Q: The target is the chemotaxis protein CheW from Criibacterium bergeronii: MNDKTCIVFRIGSQKFCVDIEKVKEVSAGKDSIYVPGSPEYIIGVINLRGSIVPIINLAKKLKINSDVTNAQHPIIVTEMDELQLGFSVDDVVGIIHVKEEEFSQTPSILHVRSNFLDGVIRRDEEMIILLDLDKTMSDIELEQVRTLQEEQSVL

The starting design is an 89-residue minibinder: MSKELEERKQIVLELLREIEKERKPEMDELFKYVSKISPSFRLKAFLVQFVFSDEQYKILKNSGVSDKDFKKLLVKAFDELYEEYKKEQ

Predicted complex (target, then binder):
Amino acid sequence: MNDKTCIVFRIGSQKFCVDIEKVKEVSAGKDSIYVPGSPEYIIGVINLRGSIVPIINLAKKLKINSDVTNAQHPIIVTEMDELQLGFSVDDVVGIIHVKEEEFSQTPSILHVRSNFLDGVIRRDEEMIILLDLDKTMSDIELEQVRTLQEEQSVL
Amino acid sequence: MSKELEERKQIVLELLREIEKERKPEMDELFKYVSKISPSFRLKAFLVQFVFSDEQYKILKNSGVSDKDFKKLLVKAFDELYEEYKKEQ
Repeated sequence: MNDKTCIVFRIGSQKFCVDIEKVKEVSAGKDSIYVPGSPEYIIGVINLRGSIVPIINLAKKLKINSDVTNAQHPIIVTEMDELQLGFSVDDVVGIIHVKEEEFSQTPSILHVRSNFLDGVIRRDEEMIILLDLDKTMSDIELEQVRTLQEEQSVL
Repeated sequence: MSKELEERKQIVLELLREIEKERKPEMDELFKYVSKISPSFRLKAFLVQFVFSDEQYKILKNSGVSDKDFKKLLVKAFDELYEEYKKEQ
């Protein structure tokens, strides 16, 4: 795990990060369009340069109470199996360069429900949770998102 | 802590004991991890929630307790079990 560069973001008062190599881009706040009948973890969709990108409520996936009073929230865009997904977060804080000694991998008992929790990065006086966004979505959920994207792309 | 909250904490604690009984090596790994990183209250509450299955978590969360009190129950129950673990080492 040498020379990992991570994008740091916040949900509530907790900082998280993801490997920058897994991020296609960060989109500053955009108004999403709600899709009636979508699963509760989907906020809506955005038009990103002609592509319809479903937006996932990351706070809900992480079971964190977040003030989602709708303000424009930054979106971390990823790609999973050629499907573009956006993850809504409360704020994008910056970029860090993570050293192996700063990282403590999460124990296996947490992986039953949270295999997306890679570990904790100890940095100065704060702890930042490293996530693998690829693992936040089940195959069933990815299919729901794909179906929603296909249906909205006809519009 | 109110008597109702104490009773809720005992329910959480009992479930953690059942999980520990079934998965002792994995729970010991978690206890060692907590000792290593010395998490804040907030981080500990966040991590401990993932010990439970989704169904277990929903049942525990939907007990009519506020989110703040629920996090308090999680941490208190976990800390009680963690203190027992430390005494046995």

How does it sit?

A: Its second helix lies along the target's Pro107 and Ile109, while its third sets Leu43, Phe46 and Phe50 against a hydrophobic patch that includes the target's Phe16, Leu117 and Ile129. All structures and binding effects here are computed and would need experiments to confirm them.

Q: The first trial makes E26I, Y33M and S53N in the binder. What happens?

A: Glu26 rests on target Ile109, Tyr33 lies along target Pro107 and hydrogen-bonds to the Ser104 and Val120 backbones, and Ser53 grazes target Arg113. Computed binding drops sharply, and no reliable pose emerges. Losing the ring at 33 may matter, but the three effects cannot be separated.

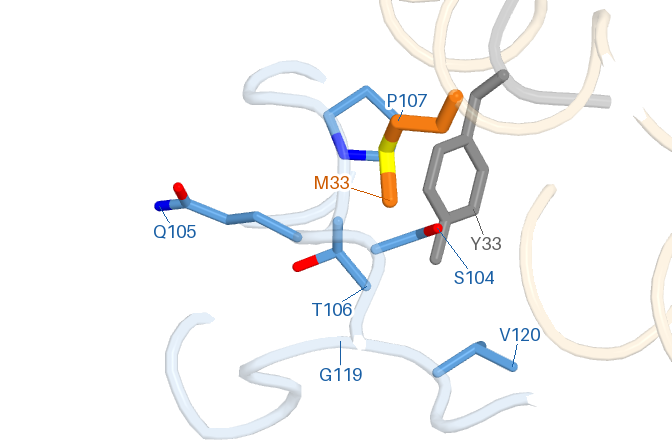
Y33M overlaid on the earlier pose near target Ser104, Pro107 and Val120, with the old side chain gray, the new orange and target residues blue. Each close-up shows one of several predicted models, with close polar atoms joined by dashes; the text goes by what most predictions agree on, which may be fewer bonds.

Q: What about L43F with F50Q?

A: Leu43 nestles against target Val120, Met127 and Ile129, and Phe50 covers target Ser114, Phe116 and Leu117. The pair is predicted to weaken binding greatly, leaving the placement uncertain. A ring at 43 may crowd the patch, though glutamine could also contribute.

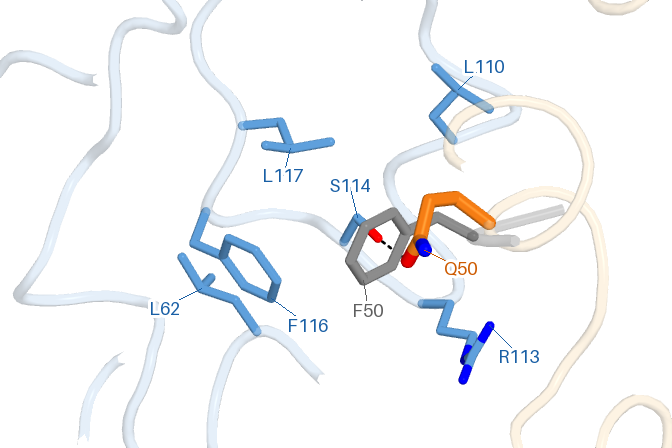
F50Q beside target Ser114, Phe116 and Leu117.

Q: And Y33F with F50N?

A: Tyr33 has its hydrogen bonds to the target backbone, and Phe50 its contacts around target Leu117. This variant comes out ahead in the prediction and becomes the working design. Phe33 still packs against target Pro107, suggesting the hydroxyl is dispensable. Asn50 hydrogen-bonds to target Ser114, and the binder's Gln49 now bonds to the backbone of target Leu62 and Lys63. These polar links may help, but neither replacement is tested alone.

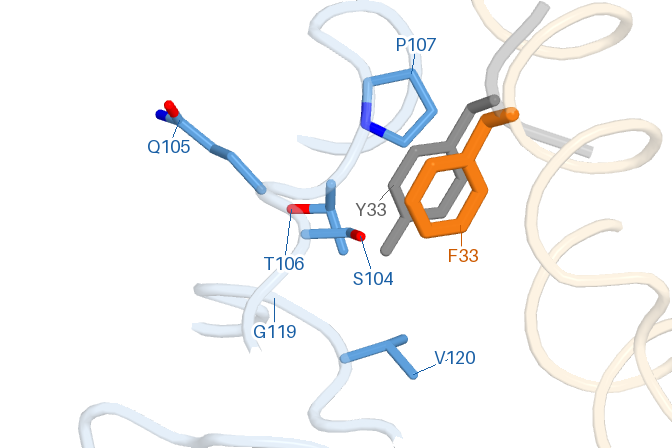
Y33F among target Ser104, Thr106, Pro107 and Val120.

Q: What do S38N and N50D do?

A: Ser38 only brushes target Met127, while Asn50 bonds to target Ser114. Computed binding goes down. Asp50 keeps that bond and forms a salt bridge with target Arg113, and Asn38 skims target Arg122. However, the binder's Ile37, Arg42 and Leu43 lose contacts with target Met127, Ser13 and Ile129, respectively, which may outweigh the new charge pair.

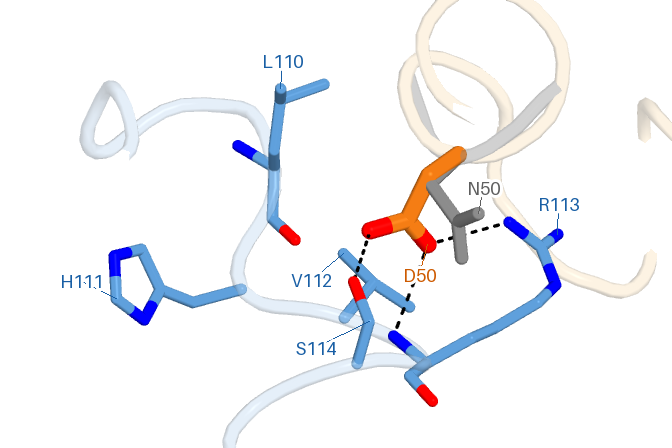
N50D near target Arg113 and Ser114, with the old binder overlaid on the new pose.

Q: Suppose the replacements are E29D, K36R and L47E?

A: Glu29 packs against target Pro107 and hydrogen-bonds to Ser108. Lys36 bonds through its backbone to target Arg122, despite their like charges, and Leu47 grazes target Leu110. By the model, this variant is far less likely to bind, and it has no dependable pose. Aspartate may be too short to reach the serine, and Glu47 would put a charge beside a hydrophobic side chain.

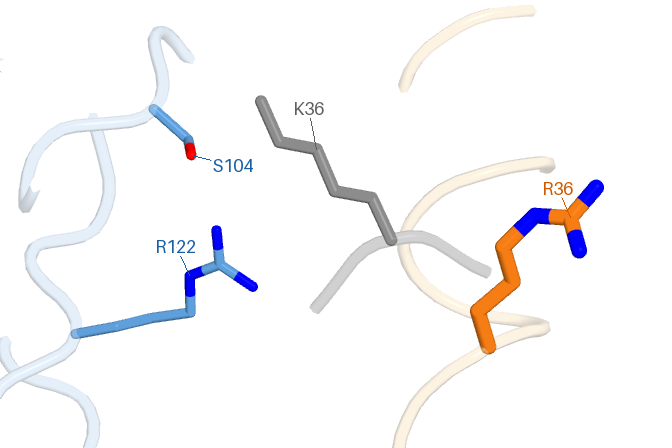
K36R overlaid on the earlier pose near target Ser104 and Arg122.

Q: How do R23L and F33N fare?

A: Arg23 lightly touches target Ile109 and Val112, while Phe33 spreads over target Pro107 and Val120. The variant scores far below the working design, with no settled placement. A small polar asparagine probably cannot cover the surface the ring does, although Leu23's part is unknown.

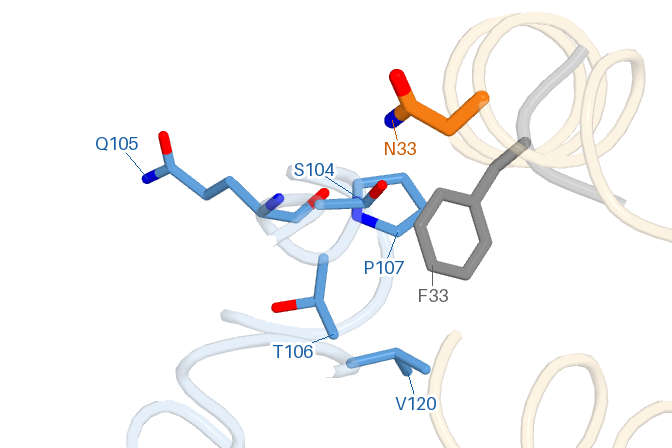
F33N overlaid on the earlier pose by target Pro107 and Val120.

Q: What of E26V, E29Y and F33M?

A: The original residues line the target's Ile109, Ser108 and Pro107. Predicted binding weakens greatly, and the model cannot place the binder reliably. Changing three neighbors on one helix face may remove both the serine bonds and the ring's packing.

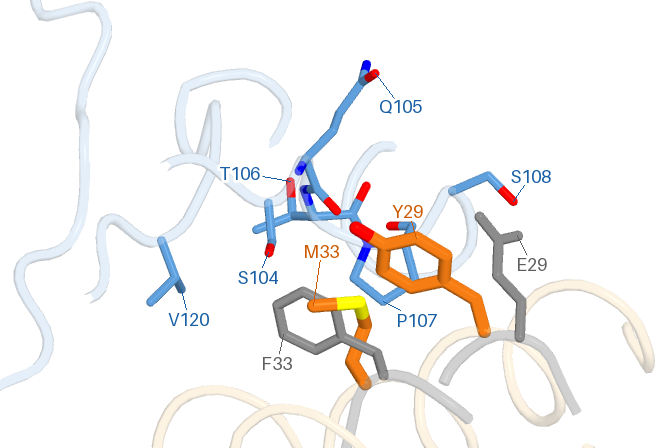
F33M and E29Y overlaid on the earlier pose along target Pro107, Ser108 and Val120.

Q: And R23Y with K36S?

A: Arg23 sits at the edge of target Ile109, and Lys36 has its backbone bond to target Arg122. Computed binding is essentially unchanged, so the working design stays. Tyr23 packs against the isoleucine, while Ser36 makes no lasting contact. The binder's Val51 and Gln56 gain hydrogen bonds to target Arg113, but its Asp54 loses a salt bridge there. Gains and losses may cancel.

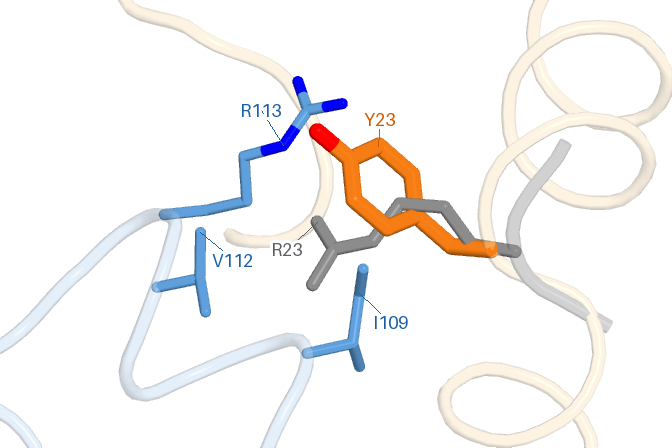
R23Y near target Ile109, Val112 and Arg113.

Q: What follows from E26Y and K36D?

A: Glu26 leans on target Ile109, and Lys36 lies near the positive charge of target Arg122. The pair comes out behind in the prediction. Tyr26 touches target Ser108 and Ile109, and Asp36 keeps the backbone bond without gaining a salt bridge. The binder's Glu29 and Val51 lose their packing on target Pro107 and Ile109, respectively, perhaps because the tyrosine shifts the fit.

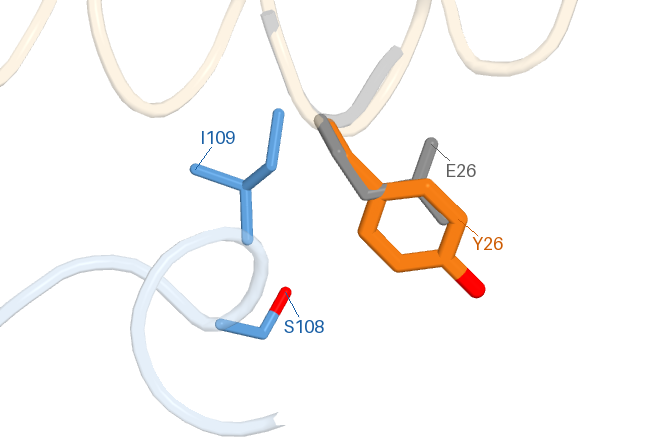
E26Y beside target Ser108 and Ile109.

Q: How about E29P with L30Y?

A: Glu29 bonds to target Ser108, and Leu30 fits against target Pro107 and Ile109. Binding is predicted to be much weaker, and no trustworthy pose appears. Proline can distort a helix and cannot make glutamate's side-chain bonds, while tyrosine may be too bulky here.

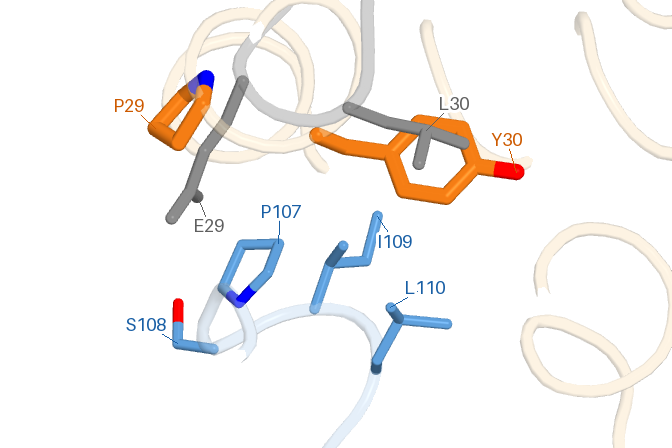
L30Y and E29P along target Pro107, Ser108 and Ile109.

Q: What happens with V12A and R23F?

A: Val12 has no stable target contact, and Arg23 just reaches target Ile109 and Val112. The variant scores above the working design and replaces it. Phe23 packs against target Ile109, while Ala12 stays off the interface. A ring plausibly suits that hydrophobic side chain, and the bonds to target Arg113 rearrange as they do with Tyr23. Since the tyrosine variant gives no predicted gain, the missing hydroxyl or the accompanying replacements may explain the difference.

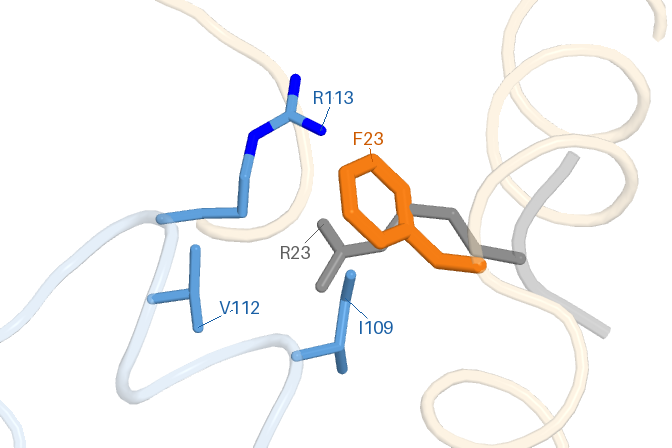
R23F near target Ile109, Val112 and Arg113.

Q: And E29K with L30Y?

A: Glu29 holds target Ser108, with Leu30 against target Pro107 and Ile109. Computed binding falls steeply. Tyr30 keeps those contacts and adds target Leu110, but Lys29 only brushes the proline and makes no bond to the serine. That loss may contribute, as may the binder's Gln56 releasing target Arg113.

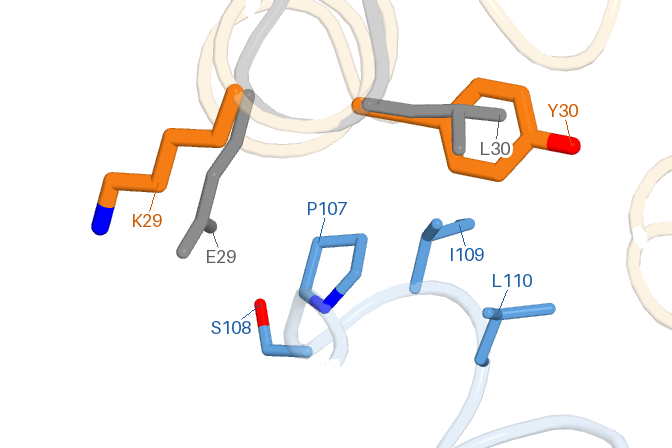
L30Y and E29K beside target Pro107, Ser108, Ile109 and Leu110.

Q: What about E29Q with L30V?

A: Glu29 bonds to both the backbone and side chain of target Ser108, while Leu30 spans target Pro107 and Ile109. The model finds this variant much less likely to bind. Gln29 loses the backbone bond and the proline contact, and the shorter Val30 misses the isoleucine. Both length and hydrogen bonding seem to matter along this helix.

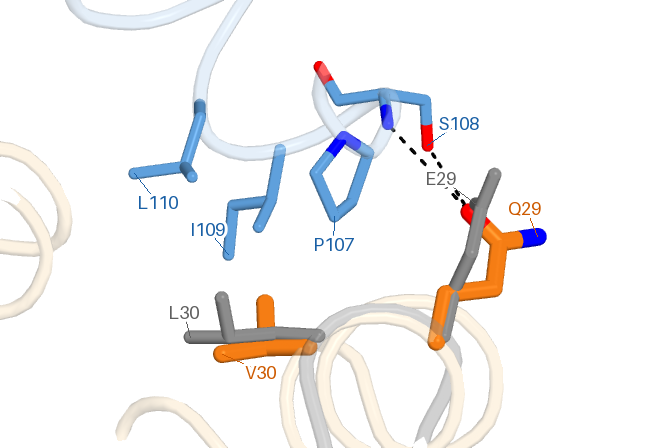
E29Q and L30V along target Pro107, Ser108 and Ile109.

Q: What do N50F and S53T give?

A: Asn50 hydrogen-bonds to target Ser114, and Ser53 grazes target Arg113. The prediction is about level, and neither replacement is kept. Phe50 packs broadly, from target Leu62 to Phe116 and Leu117, while Thr53 still only brushes the arginine. The serine bonds disappear, as do bonds from the binder's Gln49 and Gln56, so packing seems to substitute for polar contacts.

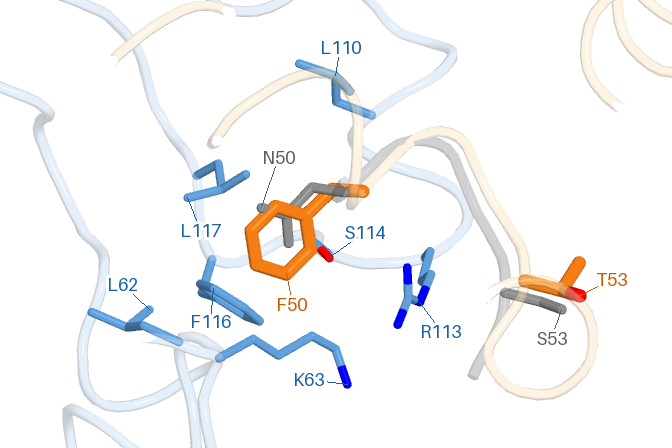
N50F and S53T among target Leu62, Arg113, Ser114, Phe116 and Leu117.

Q: And I37F, V48I and S53T?

A: Ile37 packs against target Val120 and Met127 and bonds through its backbone to Arg122. Val48 has no lasting target contact, and Ser53 skims target Arg113. Together they are predicted to strengthen binding, and all are kept. Phe37 lies against target Arg122 and Met127, without the backbone bond. Thr53 and the binder's Ile19 now pack against target Arg113, while Ile48 stays off the interface. Covering the arginines' long side chains may help, though no single replacement can be credited.

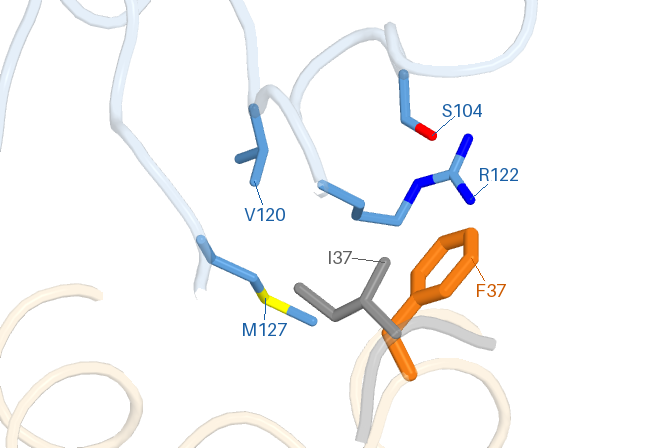
I37F near target Val120, Arg122 and Met127.

Q: Which design is best overall?

A: This one, carrying V12A, R23F, Y33F, I37F, V48I, F50N and S53T, scores far above the start and has a confidently predicted interface: MSKELEERKQIALELLREIEKEFKPEMDELFKFVSKFSPSFRLKAFLIQNVFTDEQYKILKNSGVSDKDFKKLLVKAFDELYEEYKKEQ

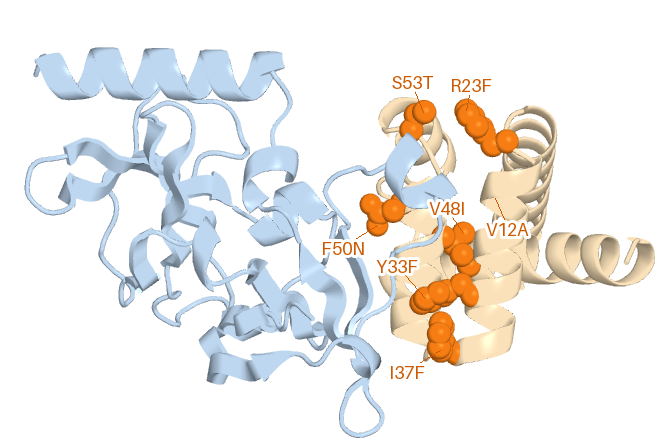
The final complex, with the target pale blue, the binder pale orange and side chains differing from the start as orange spheres.

Q: What does this target want from a binder?

A: The predictions favor hydrophobic cover for the target's Pro107 and Ile109, supplied by the binder's Phe23, Leu30 and an aromatic ring at 33, with Glu29 bonding to target Ser108. The binder's Phe37, Leu43 and Phe46 cover the surface running from target Arg122 and Met127 to Phe16 and Leu117. Position 50 accommodates either asparagine bonding to target Ser114 or phenylalanine packing nearby.

The predictions disfavor replacing Glu29, resizing Leu30, removing the ring at 33, enlarging Leu43 or adding negative charge at 36, 47 or 50. Each of those changes comes with other replacements, so these cautions remain inferences.